Researcher: The target is the roadblock-type dynein light chain of Cryptococcus neoformans var. grubii: MQSAPEVETTLARLSTYRNIRGVMVLTRTRHTADTSNTSDTAVLQTTGTVFEGDGGKRYASAVESIVGGVTKALKECDESDEPKFMRIRTKKHELIITPDDKYVLVVLQDPGQ

The starting binder is an antibody Fv: VH: QVQLVQSGAEVKKPGSSVKVSCKASGGFLIDAEFSWVRQAPGQGLEWMGWILPLLGQRNYAQKFQGRVIITADESSNTAYMELNSLKSEDTAVYYCAKEDFVLLDKRDGKPTQPEAIWGQGTMVTVSS VL: DIVLTQTPLSLPVSLGDQASISCRSSQSLLNAQGNTFLHWYLQKPGQSPKLLIYKVSNRASGVPDRFSGSGSGTDFTLKISRVEAEDLGVYFCSQELNNQGITFGAGTKLELK

Backbone model:
Amino acid sequence: MQSAPEVETTLARLSTYRNIRGVMVLTRTRHTADTSNTSDTAVLQTTGTVFEGDGGKRYASAVESIVGGVTKALKECDESDEPKFMRIRTKKHELIITPDDKYVLVVLQDPGQ
Amino acid sequence: QVQLVQSGAEVKKPGSSVKVSCKASGGFLIDAEFSWVRQAPGQGLEWMGWILPLLGQRNYAQKFQGRVIITADESSNTAYMELNSLKSEDTAVYYCAKEDFVLLDKRDGKPTQPEAIWGQGTMVTVSS
Amino acid sequence: DIVLTQTPLSLPVSLGDQASISCRSSQSLLNAQGNTFLHWYLQKPGQSPKLLIYKVSNRASGVPDRFSGSGSGTDFTLKISRVEAEDLGVYFCSQELNNQGITFGAGTKLELK
């Protein structure tokens, strides 16, 4: 199934800004106990060569781990809390992660100002 | 339902500054590009700049470079536009406009269309 | 800067007439991903602008099907098949080609004869 039109519009719009290396949308699946190591099956759509092929799979897996770990940590402080926005400055890039009920939007960009 | 509510009308003297606020309700500032657009009496629309809080980026129209400062405060869900060194030709209605980048439907099964939502406008009058 | 030229600047009509408004860009608005972010707005007296058509030909939510948009590259058209009283006002085209900011046409006033 092709991505929903709103996902295509979001990726097209975001990829037009300068310094964007890639944009990724993940589905938040309820494949609980039987999703062993196939987190890459959650990738709905990407733009940018950084997210093609194995690169996309590695980033999707990393993002799922980050969101999961942060969610767990926050619930230990407040059971009703969850992450809504993360901006992670790495040595090479900025990784932006915005989890939502249905999707996770991921942006990899070069550091700007 | 998302709404943009702007601060009230202002009367300013030449040479002063104005700061207009635009509070988003029912949505999040982080999800959008926020533009400031002005309209002098009887004139067309003039884009001043945008801020993109998600990416931490800003862009200003050349005409306003050096006089305009656009900011956003995610904690209060409010965008701001400050215009310095006011002149009489800066008399206009100032609009904020929100265009969502994250158009993902938060309720299952309902498609989302792109929206460009405008605030009600803030009249700024620069005169003696 | 990308200049949008609207014609006509004033369009007197009778109710029930067809109306056609042109927007011409100083350069192609087709971006690298094959999208064209050209939009049409209606501003009624005393009101803020409202989106009618996005990405050339897509009607915004709640916009009647008597409104249609078309065009490509540098030439774009908004058509109203049968003008109604609530359609009176000023129509603006706008564009956002990446990294160049937003520009508006000068507007077309749709008014009764």

What does the site look like?

Modeller: It spans a helix, nearby loops and a largely hydrophobic strand surface. I number each chain sequentially, marking antibody residues HC or LC; unmarked residues are the target's. CDR-H2 lies against Y17, I20, F85, I96 and V107 and hydrogen-bonds to R87 and Q109. On the helix, R13 forms salt bridges with HC E33, HC E99 and LC E96. Every structure and every gain, loss or tie here is computed, not measured.

Researcher: Call the best design so far the parent. Is HC L54Y + HC G56Y predicted to bind more strongly?

Modeller: No, far more weakly. In CDR-H2, HC L54 rests on F85 and I96, its backbone bonding to R87, which HC G56 grazes. The tyrosines may crowd this loop, but the variant has no reliable pose to confirm that.

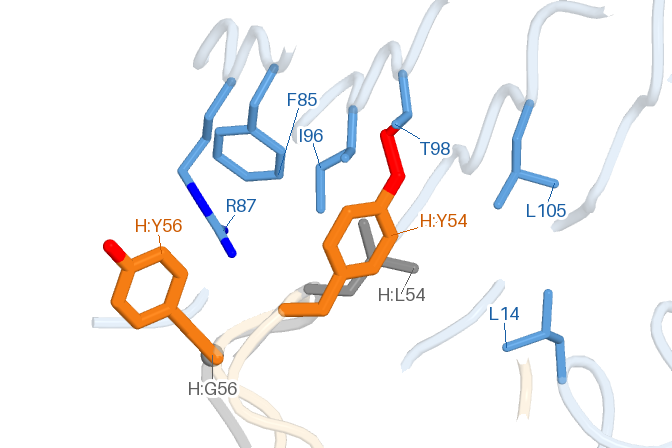
HC L54Y + HC G56Y near F85, R87 and I96, with old side chains gray, new ones orange and target residues blue. Each close-up shows one of several predicted models, with close polar atoms joined by dashes; only those that persist from model to model count as bonds in the text.

Researcher: Claim: HC L54N + LC N98S is a better predicted binder. Agree or disagree?

Modeller: Disagree; it is far worse, with no dependable pose. Asparagine puts a polar amide where leucine meets hydrophobic F85 and I96, a plausible cost. LC N98 in CDR-L3 only brushes T16, but its share cannot be separated.

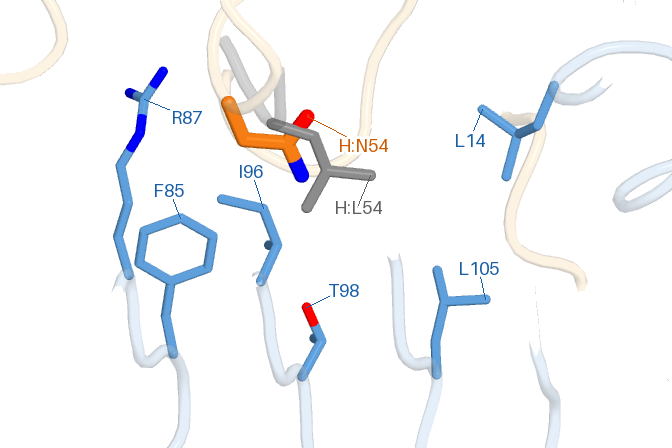
HC L54N beside F85, R87 and I96.

Researcher: Does HC L104Y + LC E96T undermine the parent's predicted binding?

Modeller: Yes, it does. HC L104 in CDR-H3 sits against V7 and Y103, while LC E96 in CDR-L3 pairs with R13. Neither replacement holds a steady contact, the pose shifts, and LC F37 leaves A12 and R13. Losing the charge pair may contribute.

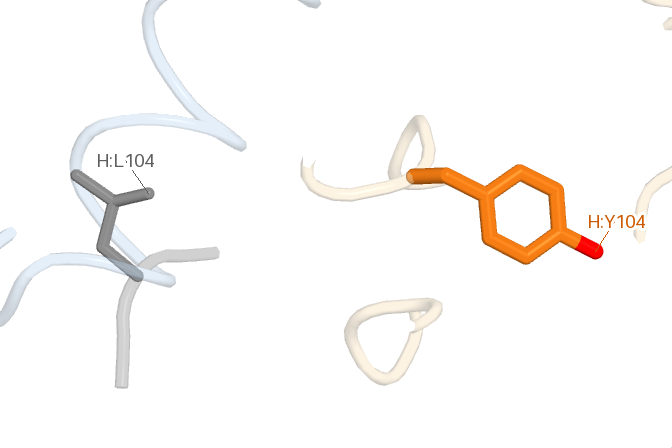
HC L104Y, with the old binder laid onto the new pose and no target residue close enough to draw.

Researcher: Is HC L103R expected to be stronger than the parent?

Modeller: No, weaker. This CDR-H3 leucine skims E6 and T10. Arginine skims only T10, forming no salt bridge with E6. Elsewhere, HC L55 loses its packing on Q109 and LC F37 on A12, so the cost may be indirect.

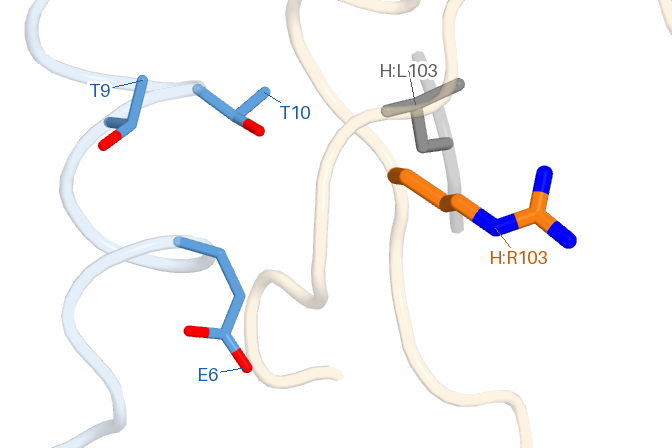
HC L103R near E6, T9 and T10.

Researcher: Claim: HC F101R + LC N98T improves predicted binding. Agree?

Modeller: Disagree; it is far worse, and no trustworthy pose emerges. HC F101 in CDR-H3 nestles against R13, L14 and Y17, with a backbone hydrogen bond to T10. Swapping its ring for a positive charge beside R13 seems unfavorable, though the mutation near T16 could also matter.

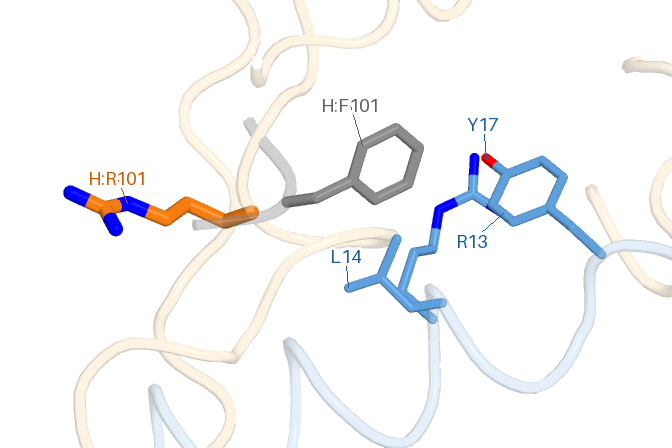
HC F101R laid onto the parent's pose, beside R13, L14 and Y17.

Researcher: Does HC G56Q + LC E96G undercut the parent in the predictions?

Modeller: Yes, it sets it back. In a different pose, HC Q56 reaches F85 and bonds to R87 through its backbone, more than glycine manages. But LC G96 gives up the R13 salt bridge. Both designs lacking that glutamate fall behind, suggesting it matters, though neither isolates it.

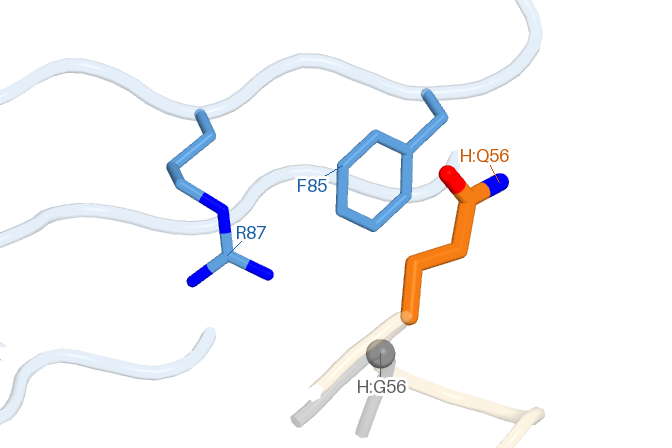
HC G56Q near F85 and R87, with the old binder laid onto the new pose.

Researcher: Is HC I30W + HC L55F a stronger predicted binder?

Modeller: No, much weaker. HC I30 in CDR-H1 leans on F85. HC L55 fits among Y17, I20, V107 and Q109, its backbone bonding to R87 and Q109. Larger rings may not fit, although the variant's pose is too uncertain to tell.

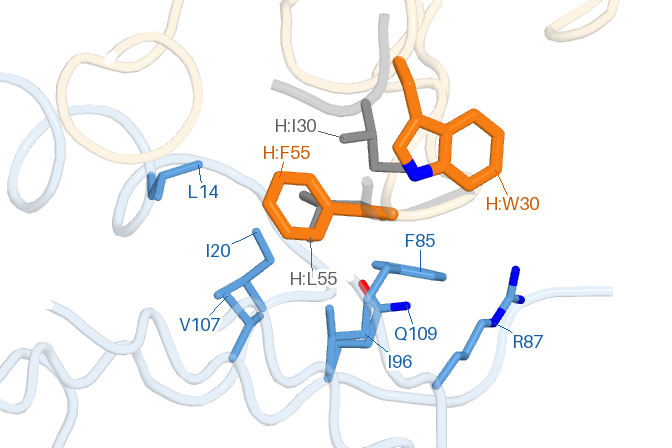
HC I30W + HC L55F near I20, F85, V107 and Q109.

Researcher: Claim: HC F28K should bind better than the parent. Agree?

Modeller: Disagree; it is predicted to bind worse. Neither residue at this CDR-H1 position steadily touches the target. Yet CDR-H2 rearranges: HC P53 loses its bond to R87, and HC L55 trades Y17 and Q109 for I96, despite new contacts nearby with T98 and N19. Perhaps the phenylalanine supports the loops.

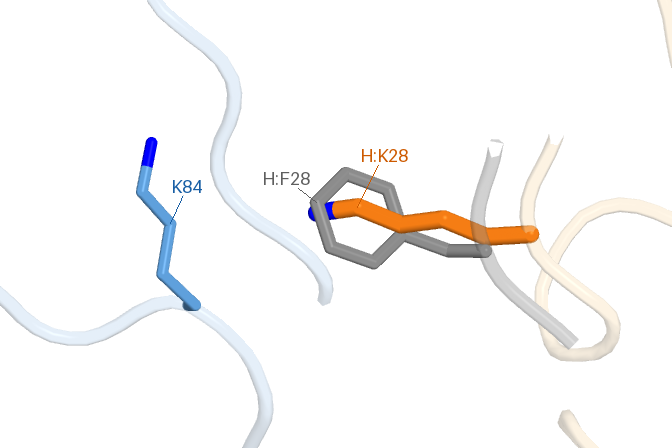
HC F28K near K84.

Researcher: Does HC D105L undermine the modelled binding?

Modeller: No, it builds on it and becomes the parent. The CDR-H3 aspartate has no lasting contact, whereas leucine packs against the target's own L105. A nonpolar side chain probably suits that strand surface better than a charge does.

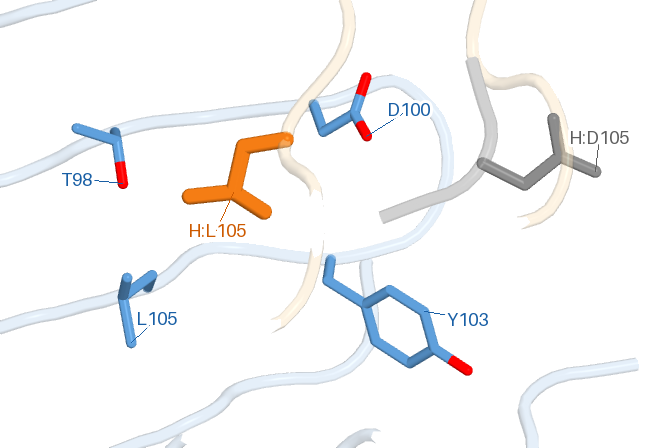
HC D105L near T98, D100, Y103 and L105, with the old binder laid onto the new pose.

Researcher: Is HC W50F predicted to be stronger than this new parent?

Modeller: No, far weaker. Either ring at this CDR-H2 position meets Y17. With the smaller one, however, HC I30 leaves F85, HC P53 loses R87, and HC L55 moves from Y17 to I96, while HC Q57 picks up N19. Tryptophan's bulk may keep its neighbors in place.

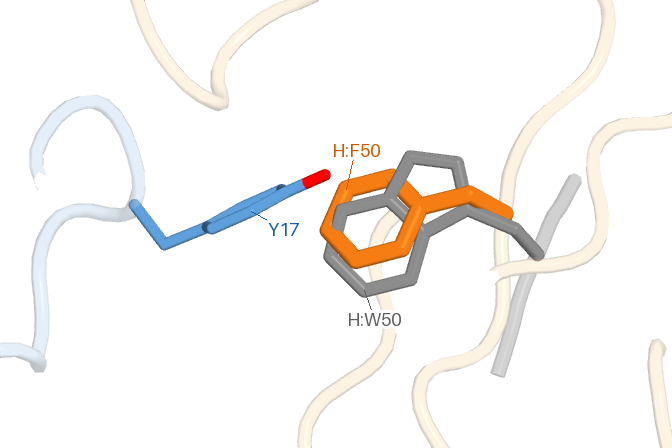
HC W50F beside Y17.

Researcher: Claim: HC L55V + HC G109R gives better predicted binding. Agree?

Modeller: Disagree; it is much worse, with no convincing pose. Shorter, branched valine may fail to fill leucine's space among Y17, I20 and V107. HC G109 in CDR-H3 has no steady contact, but replacing it could alter that loop's shape.

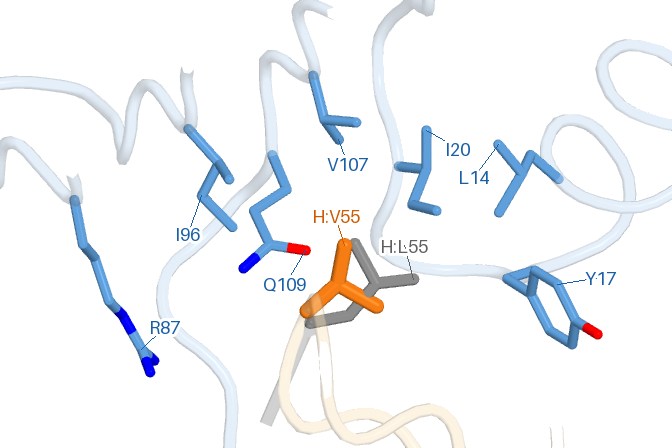
HC L55V among Y17, I20 and V107.

Researcher: Does HC V102I + HC L104N erode the expected binding?

Modeller: No, it keeps pace, and the parent stays. In CDR-H3, HC V102 touches T10, and isoleucine touches L14 instead. HC L104 by now only grazes D100, so asparagine's lack of contact probably sacrifices little.

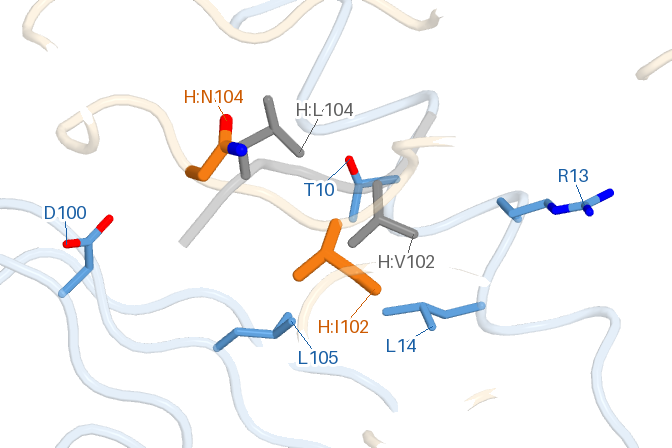
HC V102I + HC L104N near T10, L14 and D100.

Researcher: Is HC I30R + LC F37Y a stronger binder in the predictions?

Modeller: Yes, far stronger, and both mutations carry forward. Arginine keeps the F85 contact, its long side chain being able to lie against a ring. In CDR-L1, LC F37 touches A12, while tyrosine packs on R13 and T16, perhaps suiting those polar neighbors. HC L104 also reaches E6. Neither mutation can take the credit alone.

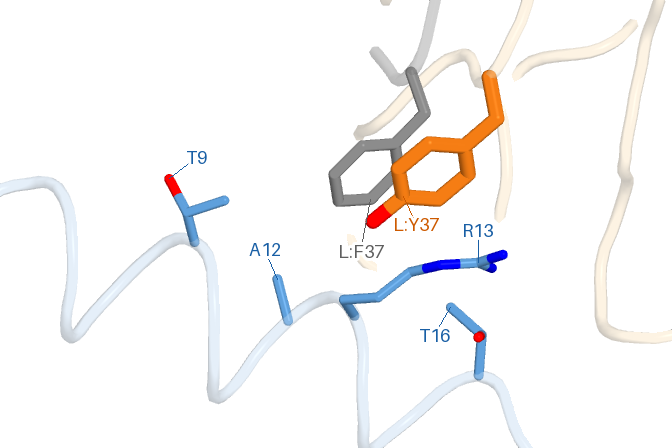
LC F37Y beside A12, R13 and T16.

Researcher: Claim: HC E99P + LC Y37F binds better, as modelled. Agree?

Modeller: Disagree; it binds worse. The restored phenylalanine only skims R13 and lacks tyrosine's T16 contact. HC E99 in CDR-H3 now scarcely meets R13, and proline makes no steady contact but could constrain the backbone. Either mutation might be responsible.

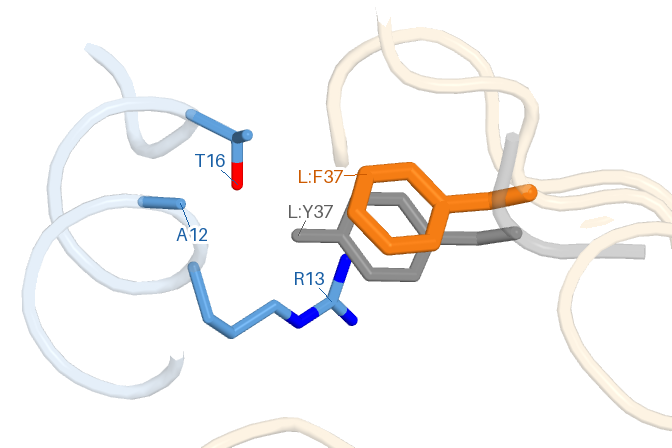
LC Y37F near A12, R13 and T16.

Researcher: Does HC R30K undermine the parent's predicted binding?

Modeller: Yes, it weakens it. Both residues pack on F85, and HC F101 even gains contacts with T10 and L14, so the contacts do not explain the drop. Positive charge alone seems insufficient; arginine's flat guanidinium may suit the ring better.

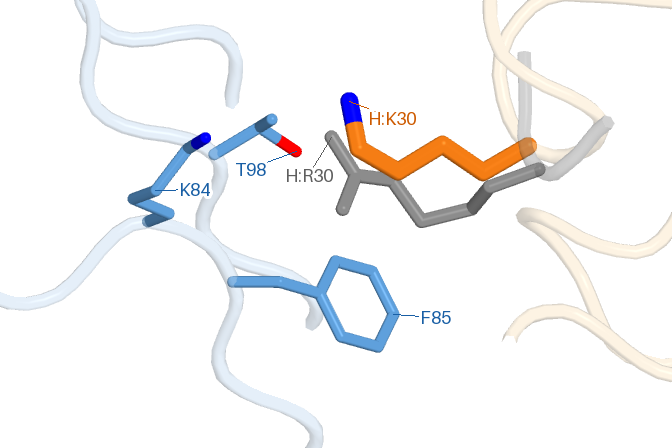
HC R30K near K84, F85 and T98.

Researcher: Is HC N59T + HC L104F expected to be stronger?

Modeller: Yes, stronger, making it the parent. Direct contacts explain little: HC T59 in CDR-H2 loses asparagine's faint touch on R18, and HC F104 grazes T10 where leucine packs on E6. The gain may come from resettling. HC W50 now packs on R13 and hydrogen-bonds to Y17 rather than packing on it, and HC L54 reaches L14, while HC F101 and LC Y37 lose their packing on R13.

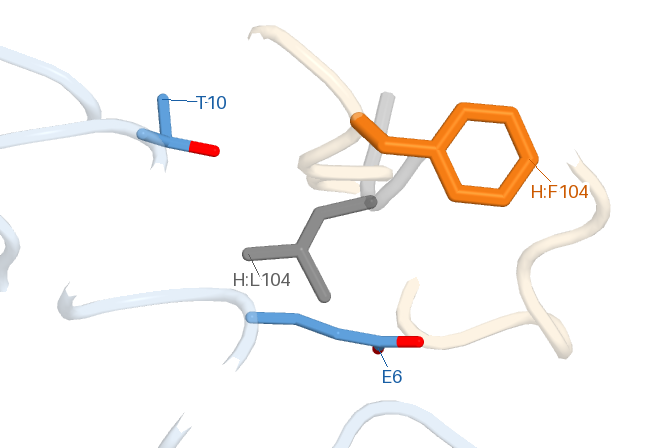
HC L104F near E6 and T10, with the old binder laid onto the new pose.

Researcher: Which design is best overall?

Modeller: That last one, carrying HC I30R + HC N59T + HC L104F + HC D105L + LC F37Y. It is predicted to bind far better than the start, with a confidently modelled interface: VH: QVQLVQSGAEVKKPGSSVKVSCKASGGFLRDAEFSWVRQAPGQGLEWMGWILPLLGQRTYAQKFQGRVIITADESSNTAYMELNSLKSEDTAVYYCAKEDFVLFLKRDGKPTQPEAIWGQGTMVTVSS VL: DIVLTQTPLSLPVSLGDQASISCRSSQSLLNAQGNTYLHWYLQKPGQSPKLLIYKVSNRASGVPDRFSGSGSGTDFTLKISRVEAEDLGVYFCSQELNNQGITFGAGTKLELK

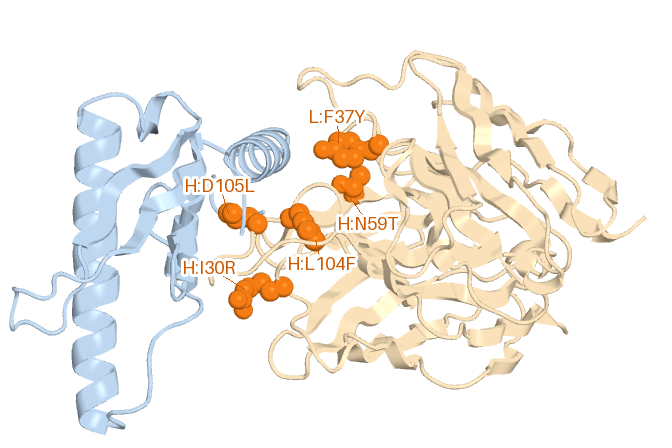
The final complex, with the target pale blue, the binder pale orange and side chains that differ from the start as orange spheres.

Researcher: What does this target want from a binder?

Modeller: The predictions favor acidic partners for R13 at HC E33 and LC E96, and a large aromatic, HC W50, beside R13 and Y17. They favor leucines at HC 54 and HC 55 against the patch formed by L14, Y17, I20 and V107, with CDR-H2 hydrogen-bonding to R87 and Q109.

Leucine is preferred to aspartate at HC 105, which ends up against V7, T10 and V25, while nearby HC R107 lies along T98, D100 and Y103. Arginine beats lysine at HC 30, beside F85. LC Y37, HC T59 and HC F104 are supported only in combination.

The predictions argue against shrinking HC W50 or putting lysine at HC 28 or arginine at HC 103. With less certainty, because those mutations come in pairs, they discourage resizing the CDR-H2 leucines or making them polar, charging HC F101, and removing the acid at LC 96.